The binder covered a patch of a bacterial OmpA-like domain-containing protein formed by loops and adjoining helices, where exposed aromatic rings lay among acidic and basic side chains. All structures and effects on binding described here were predicted by computation, and none was measured.

Target sequence: MRWFSKTDLGSTFAKDCHVLLYGVFFDFNKATLKPESDSVLDKVAAMLKTDASIKAEVEGHTDNVGGDDYNLKLSDTRAASVRNWLVQHGIDAARLTSKGYGKSRPVADNGTDAGRARNRRVKLAKLSCKP

Starting binder, a helical minibinder of 64 residues: MSKEEFLKLLEENGLSKNAEKYYKAFKEYGSGGPPEFLSLKDAKSFVEHAKEKPEMMEEIFKVL

A model of the two together, with the target as the first chain:
């Protein structure tokens, strides 16, 4: 008899080599993680502990409101905050990098509030996934 | 938090001008999460940053 406890997050990450971290929240205009983020970040840490061979990058992304330099810095520091949280919760620092992309990688229409909300995201990307 | 409560907070902080725009901005940007769960703590933090960074508020107002 075998128990299988794989999460939706883990299976998506294995399949796609990346996953959006729904439920990671920050204070307005800051890189400070809101405590509501702990739920999803605990799952991310658990996934990374299940397979110690995984190396990953935390990617920060913004909508198009504000300047390029501002958004690049905001996304970069937000990505770093998530990475640091994972390191503090038992993930070897050598397994993780972080990078902000600012507003350069939209996935939805910045002309609508719904699209901007989808662009404001944190993504975990598996390093060296399929060349 | 209610719109009325937020508008009162704006008045207390001298931001009654453009109150509707501040409220729309707060609903979209007040936290990284769903707007229906925005708290008084989120509102206070948002208003504090709005006072500190008026140029960012102008950028947000442009897309509302």
């Amino acid at each position: 008899m075998r128990w299988f406890s794989k999460t939706d997050l883990g299976s998506t990450f294995a399949k796609d080599c990346h996953v959006l971290l729904y439920g990671v929240f920050f204070d307005f205009n800051k890189a400070t993680l809101k405590p509501e983020s702990d739920s999803v970040l605990d799952k991310v840490a658990a996934m990374l502990k299940t397979d110690a061979s995984i190396k990953a990058e935390v990617e920060g992304h913004t909508d198009n409101v504000g300047g390029d330099d501002y958004n690049l810095k905001l996304s970069d520091t937000r990505a770093a905050s998530v990475r640091n949280w994972l390191v503090q919760h038992g993930i070897d620092a050598a397994r993780l990098t972080s990078k902000g992309y600012g507003k350069s990688r939209p996935v939805a229409d910045n002309g609508t509030d719904a699209g901007r909300a989808r662009n404001r995201r944190v993504k975990l990307a598996k390093l060296s996934c399929k060349p | 938090m209610s719109k009325e409560e937020f508008l009162k907070l704006l008045e207390e902080n001298g931001l009654s001008k453009n109150a509707e725009k501040y409220y729309k901005a707060f609903k979209e940007y007040g936290s990284g999460g769903p707007p229906e769960f925005l708290s008084l703590k989120d509102a206070k933090s948002f208003v504090e940053h709005a006072k500190e960074k008026p140029e960012m508020m102008e950028e947000i107002f442009k897309v509302l």

Initially, binder residues Tyr29, Phe46, His49, Met57 and Ile60 surrounded target Phe28, with salt bridges nearby. Each variant was made from, and compared with, the best design so far, called the template. Below, residues belong to the binder unless assigned to the target.

Gly30Ala + Ile60Val was predicted to be deleterious. Gly30 had grazed target Phe28, while Ile60 in helix 4 had rested against target Phe28 and Val65. The variant could not be placed reliably, and either the added methyl group or the removed one may have been responsible.

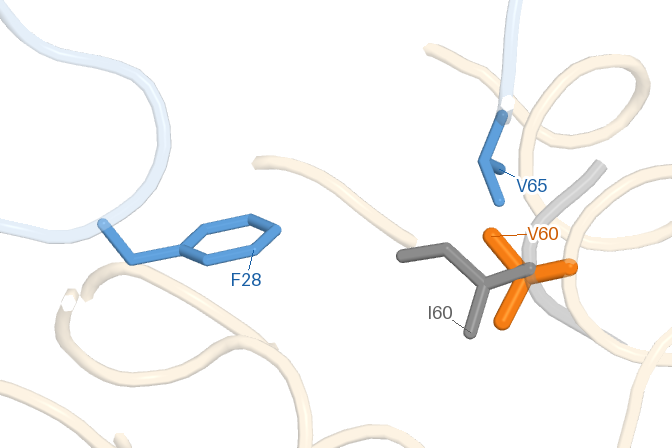
Ile60Val is shown beside target Phe28 and Val65, with the old side chain gray, the new one orange and target residues blue. Each close-up shows one of several predicted models, with close polar atoms joined by dashes; the text goes by what most predictions agree on, which may be fewer bonds.

With Glu28Gly + Glu59Asp, predicted binding was weaker. Glu28 in helix 2 had formed salt bridges with target Arg116 and Arg120, and Glu59 had lain against target Gly66. No dependable pose emerged. Glycine cannot form those bridges, and both replacements tend to destabilize helices.

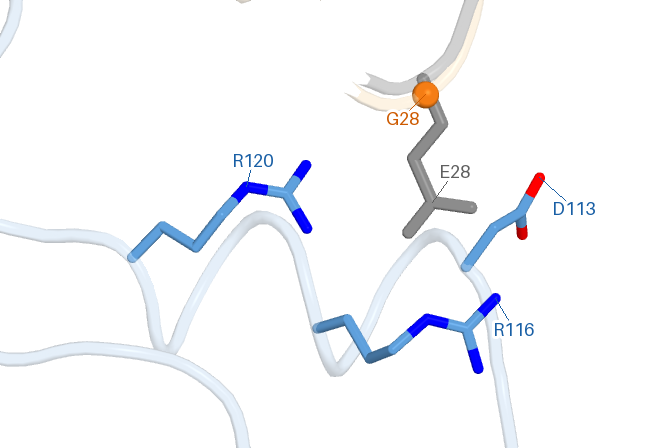
Glu28Gly is overlaid on the template's pose near target Asp113, Arg116 and Arg120.

Tyr29Trp + Phe46Ile + Glu59Met was less likely to bind, by the model, and its placement was uncertain. Both original rings had contacted target Phe28, and Tyr29 had also met target Arg120 and hydrogen-bonded to target Asp63. Tryptophan is larger and lacks the hydroxyl, a plausible but unisolated cause.

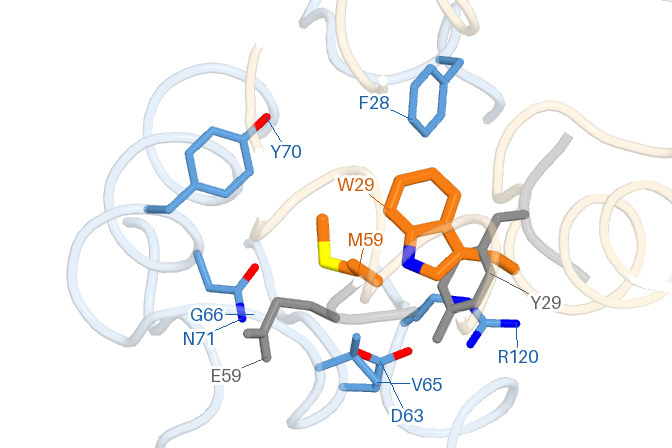
Tyr29Trp and Glu59Met are shown with target residues including Phe28, Asp63, Gly66 and Arg120.

Val47Ile + Val63Ala was predicted to be neutral and was not kept. Position 47 had no consistent target contact with either side chain. Val63 had leaned on target Val65 and Arg116, with a backbone hydrogen bond to the latter, whereas alanine only brushed them. Trimming here thus appeared tolerable.

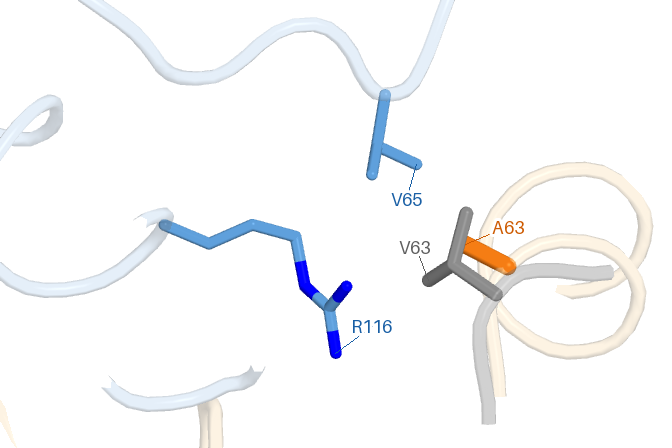
Val63Ala is shown beside target Val65 and Arg116.

Gly30Ser alone weakened predicted binding and left no reliable pose. The faint contact between Gly30 and target Phe28 did not explain this. Since alanine here had also accompanied a loss, this part of helix 2 may need glycine's small size or backbone freedom.

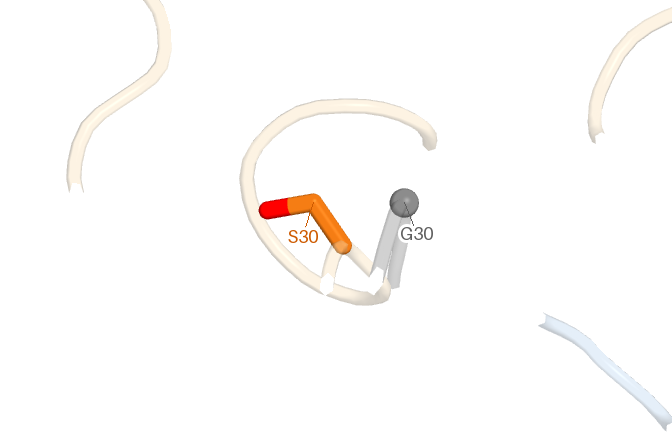
Gly30Ser is shown with no target residue near enough to draw.

Asp42Glu + His49Tyr + Glu59Tyr was predicted to be deleterious. In helix 3, Asp42 had paired with target Lys34, and His49 had touched target Phe28 and Lys30; Glu59 had adjoined target Gly66. All the replacements added bulk, but without a trustworthy pose the loss could not be assigned.

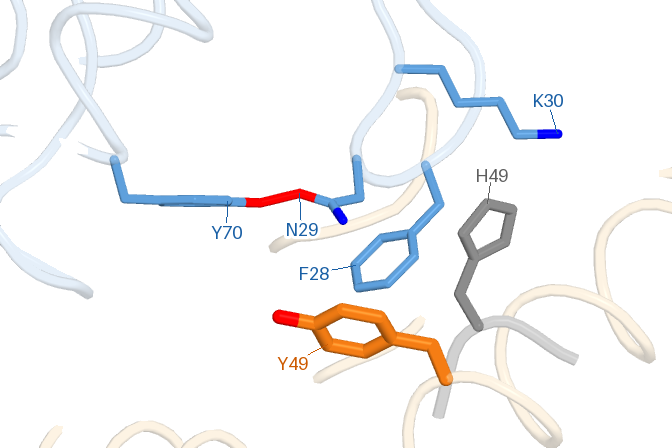
His49Tyr is shown with target Phe28, Asn29, Lys30 and Tyr70.

His49Tyr + Met57Val + Glu59Gln left predicted binding about the same, and the template stood. Tyr49 kept contact with target Phe28 and traded target Lys30 for Asn29, while Gln59 hydrogen-bonded to the backbone of target Gly66. Val57 no longer reached target Phe28, and Ile60 lost its contacts too. Gains and losses may have cancelled.

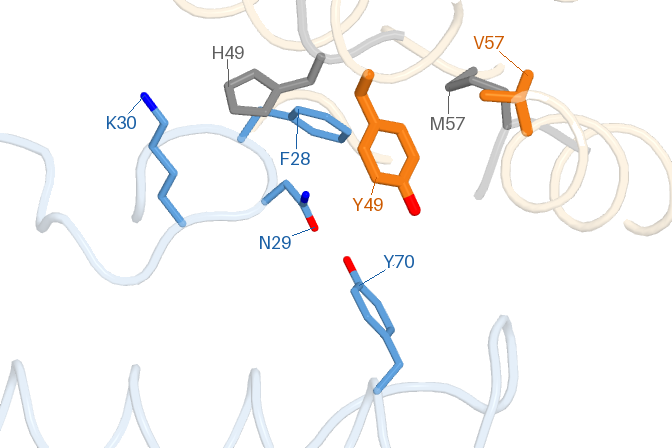
His49Tyr and Met57Val are shown with target Phe28, Asn29, Lys30 and Tyr70.

For Glu28Tyr + Tyr29Val, predicted binding was weaker, with no well-defined pose. Tyrosine at 28 lacks the charge that had paired with target Arg116 and Arg120. Valine at 29 offers neither a ring for target Phe28 nor a hydroxyl for target Asp63.

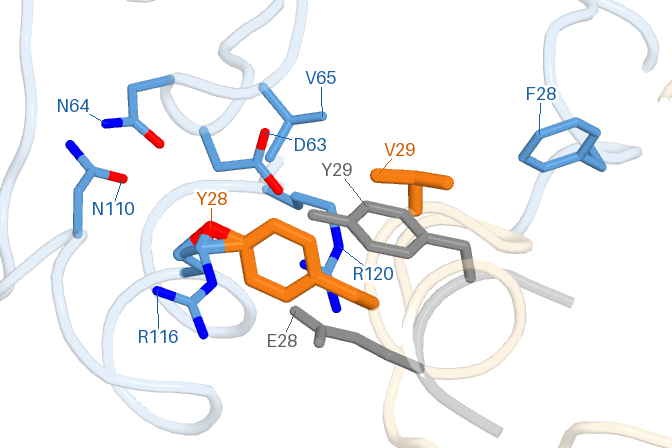
Glu28Tyr and Tyr29Val are shown with target residues including Phe28, Asp63, Arg116 and Arg120.

Glu28Lys + Tyr29Val + Glu59Leu was less likely to bind, by the model, and could not be positioned with confidence. Besides removing the Tyr29 ring and altering the residue next to target Gly66, it put a positive charge where glutamate had faced the target's arginines. Repulsion may have contributed.

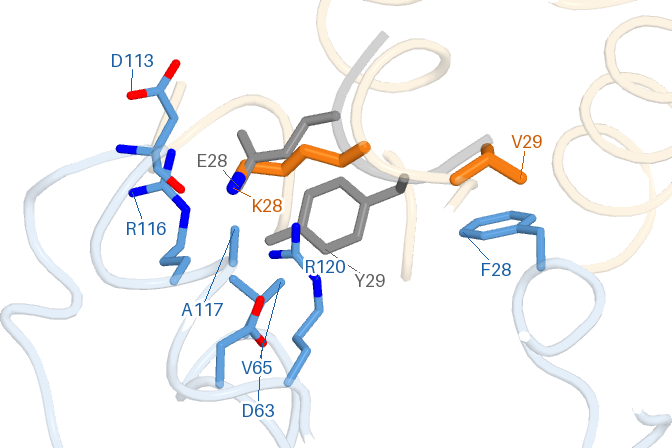
Glu28Lys and Tyr29Val are overlaid on the template's pose near target Phe28, Asp63, Arg116 and Arg120.

With Pro34Asn + Met56Arg, predicted binding was much stronger, and this variant became the template. Loop residue 34 touched target Phe25 both before and after. In helix 4, Arg56 retained methionine's contact with target Tyr70 and added hydrogen bonds to target Asn29 and the backbone of target Val65. Elsewhere, Glu52 gained a salt bridge with target Lys30, and the Gly30 backbone bonded to target Lys34. Arginine's long stem and hydrogen-donating tip suit a ring bordered by polar groups, although its effect was not separated from that of Asn34.

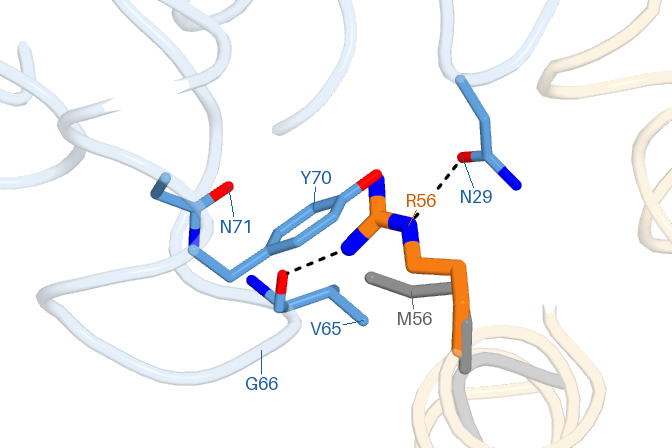
Met56Arg is shown with target Asn29, Val65, Gly66, Tyr70 and Asn71.

Glu28Leu was predicted to be deleterious. Leucine preserved the contact with target Asp113 and the backbone hydrogen bond to target Arg120, and it removed a negative charge near target Asp63. Losing the salt bridges to target Arg116 and Arg120 apparently outweighed that relief.

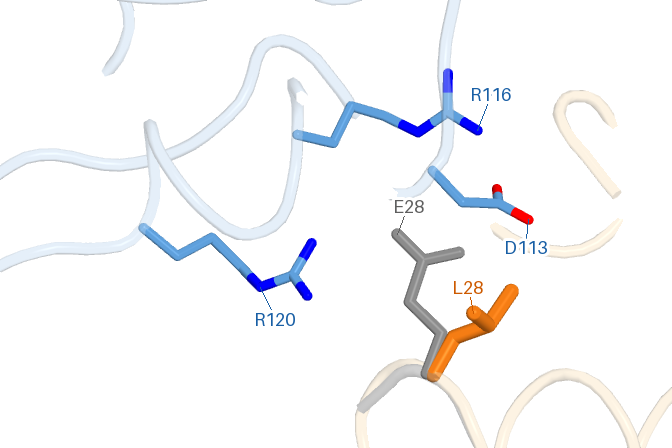
Glu28Leu is shown beside target Asp113, Arg116 and Arg120.

Glu28Leu + Ser31Met + Asp42Trp was predicted to be beneficial, and all three mutations entered the template. Leu28 behaved as before, and Met31 lost the marginal contacts that serine had made from its loop. Trp42 exchanged a salt bridge for broader contact across target Phe25, Lys34 and Glu36, hydrogen-bonding to the last. His49 reached target Asp27, Ala50 met target Phe28 and the Val63 backbone bonded to target Arg116, while Gly30 lost its hydrogen bond. Because Glu28Leu alone had been unfavorable, the gain presumably involved the other mutations, with the large indole offering the more visible explanation.

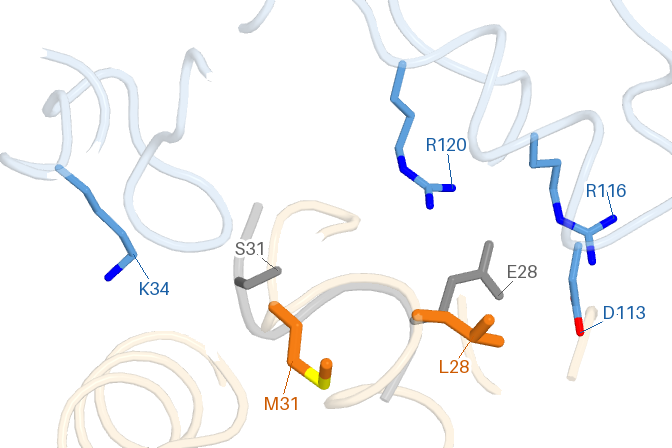
Glu28Leu and Ser31Met are shown with target Lys34, Asp113, Arg116 and Arg120.

Phe37Ser + Phe46Leu + Glu52Ala made predicted binding much weaker and the pose unreliable. Loop residue Phe37 had covered target Phe25 and Glu36, Phe46 had abutted target Phe28, and Glu52 had paired with target Lys30. Aromatic surface and charge were removed together, so their shares remained unknown.

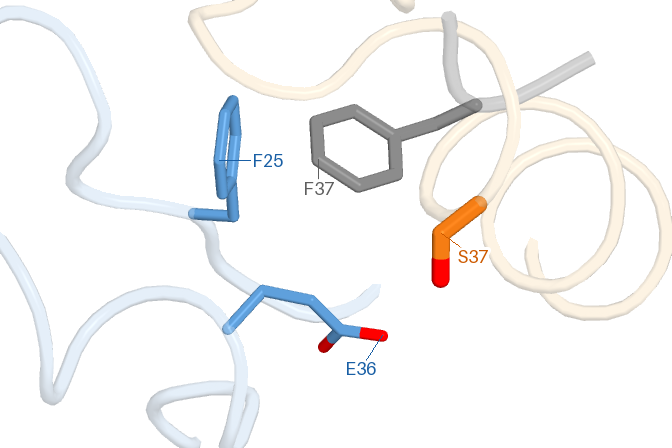
Phe37Ser is shown beside target Phe25 and Glu36.

His49Ser + Ala50Leu + Val63Phe was far less likely to bind, by the model, and yielded no credible placement. Serine removed a ring that had spanned target Asp27, Phe28 and Lys30. The larger residues may also have crowded target Phe28 at position 50, or target Val65 and Arg116 at position 63.

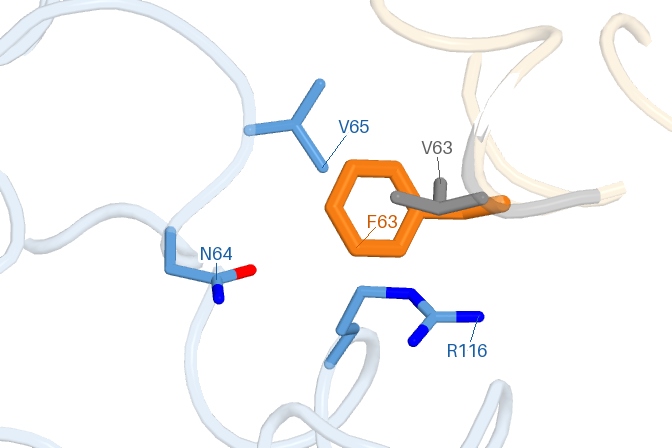
Val63Phe is shown beside target Asn64, Val65 and Arg116.

Phe37His strengthened predicted binding and was carried into the template. Histidine stayed against target Phe25 but no longer touched target Glu36. A smaller, more polar ring may sit more comfortably near that carboxylate, though no new contact accounted for the gain.

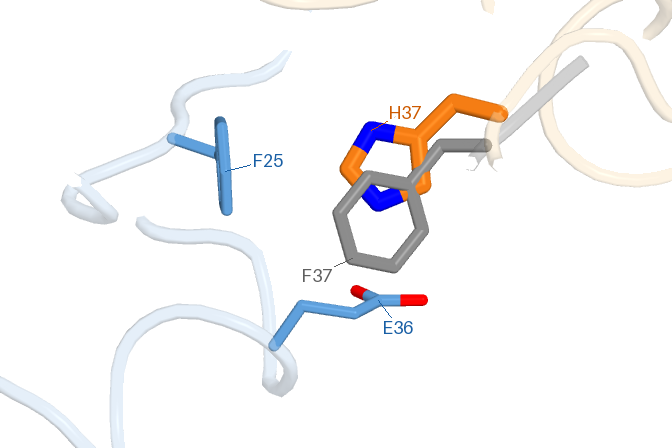
Phe37His is shown beside target Phe25 and Glu36.

Tyr29Trp + Lys41Asn + Val63Leu was predicted to be strongly deleterious, and its pose was unresolved. Lys41 had only skimmed target Glu36, and Val63 had sat against target Val65 and Arg116. Disturbing the fit of Tyr29 among target Phe28, Asp63 and Arg120 was again a likely factor, as was added bulk at 63.

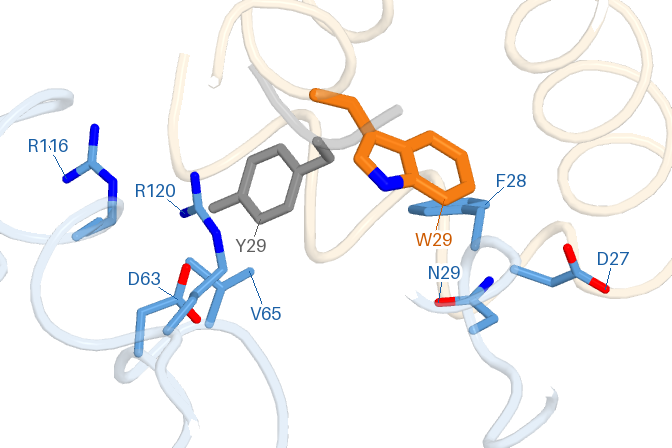
Tyr29Trp is overlaid on the template's pose near target residues including Phe28, Asp63 and Arg120.

With Leu28Met + Arg56Ala, predicted binding was much weaker, and no secure pose was found. Methionine was a fairly conservative replacement beside target Asp113. Alanine, however, could not reproduce arginine's hydrogen bonds to target Asn29 and Val65, making it the more probable cause.

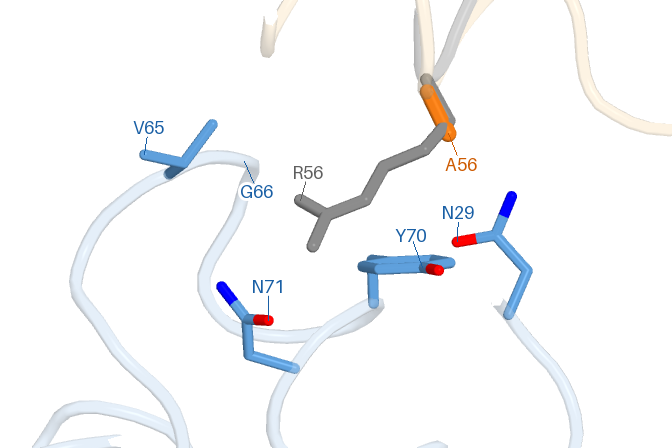
Arg56Ala is overlaid on the template's pose near target residues including Asn29, Val65 and Tyr70.

Gly32Asp + His49Phe + Arg56Met was far less likely to bind, by the model. Asp32 gained a salt bridge with target Lys34, to which Gly30 and His37 also hydrogen-bonded, but Trp42 left target Phe25 and Glu36 for target Asp27. Phe49 kept target Phe28 while exchanging target Asp27 and Lys30 for Asn29. Met56 lay along target Val65, Gly66 and Tyr70 without arginine's hydrogen bonds. The new interactions seemingly did not repay those lost.

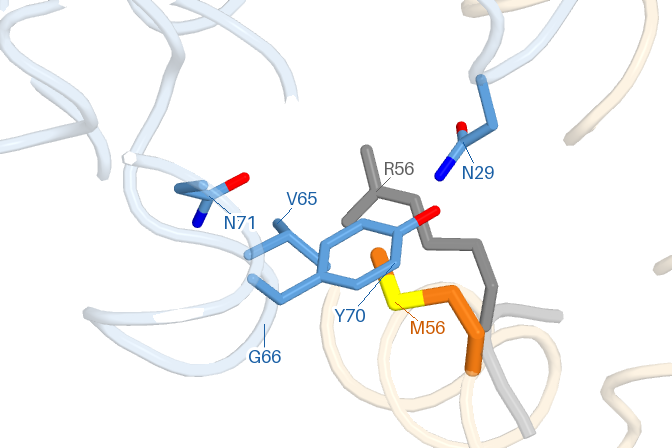
Arg56Met is shown with target Asn29, Val65, Gly66, Tyr70 and Asn71.

Leu28Ser + Tyr29Lys + Arg56Glu was predicted to be strongly deleterious, and the binder adopted a different pose. Ser28 hydrogen-bonded to target Asp63. Lys29 formed a salt bridge with that same aspartate, lay against target Phe28 and Tyr70, and made further hydrogen bonds. Glu56 retained only a bond to target Asn29. The many new polar contacts apparently could not replace the arrangement that tyrosine and arginine had supported.

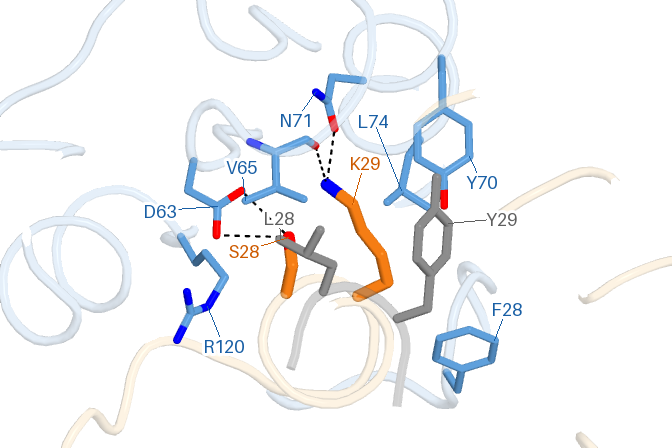
Tyr29Lys and Leu28Ser are shown near target Phe28, Asp63, Val65 and Tyr70, with the template overlaid on the new pose.

The best design was the Phe37His variant, which carried Glu28Leu + Ser31Met + Pro34Asn + Phe37His + Asp42Trp + Met56Arg relative to the start. Its predicted binding was much stronger than that of the starting design, and its interface was modelled with confidence.

Final binder: MSKEEFLKLLEENGLSKNAEKYYKAFKLYGMGGNPEHLSLKWAKSFVEHAKEKPERMEEIFKVL

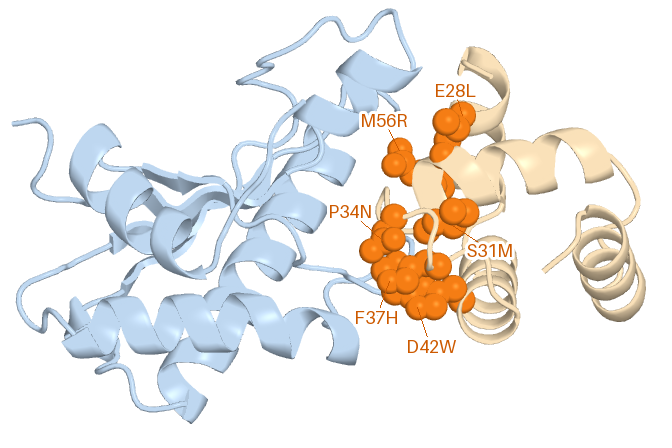
The final complex is shown with the target pale blue, the binder pale orange and side chains that differ from the start as orange spheres.

Overall, the predictions favored a binder that enclosed target Phe28 with aromatic and nonpolar side chains: Tyr29, Phe46, His49, Ala50, Met57 and Ile60. They also favored residues combining surface contact with hydrogen bonding, namely tyrosine at 29 for target Asp63 and Arg120, arginine at 56 for target Asn29, Val65 and Tyr70, and tryptophan at 42 for target Phe25, Lys34 and Glu36. These preferences were inferred from combined mutations, whereas that for histidine over phenylalanine at 37 was isolated. Glu52 and Ser45 supplied polar partners for target Lys30 and Lys34, respectively. At 28, the direct comparison favored glutamate facing the target's arginines, although the final design carried leucine. By the model, the changes to avoid were adding a side chain at 30 and, less certainly, replacing Tyr29 or Arg56, removing the ring at 46, or enlarging Val63.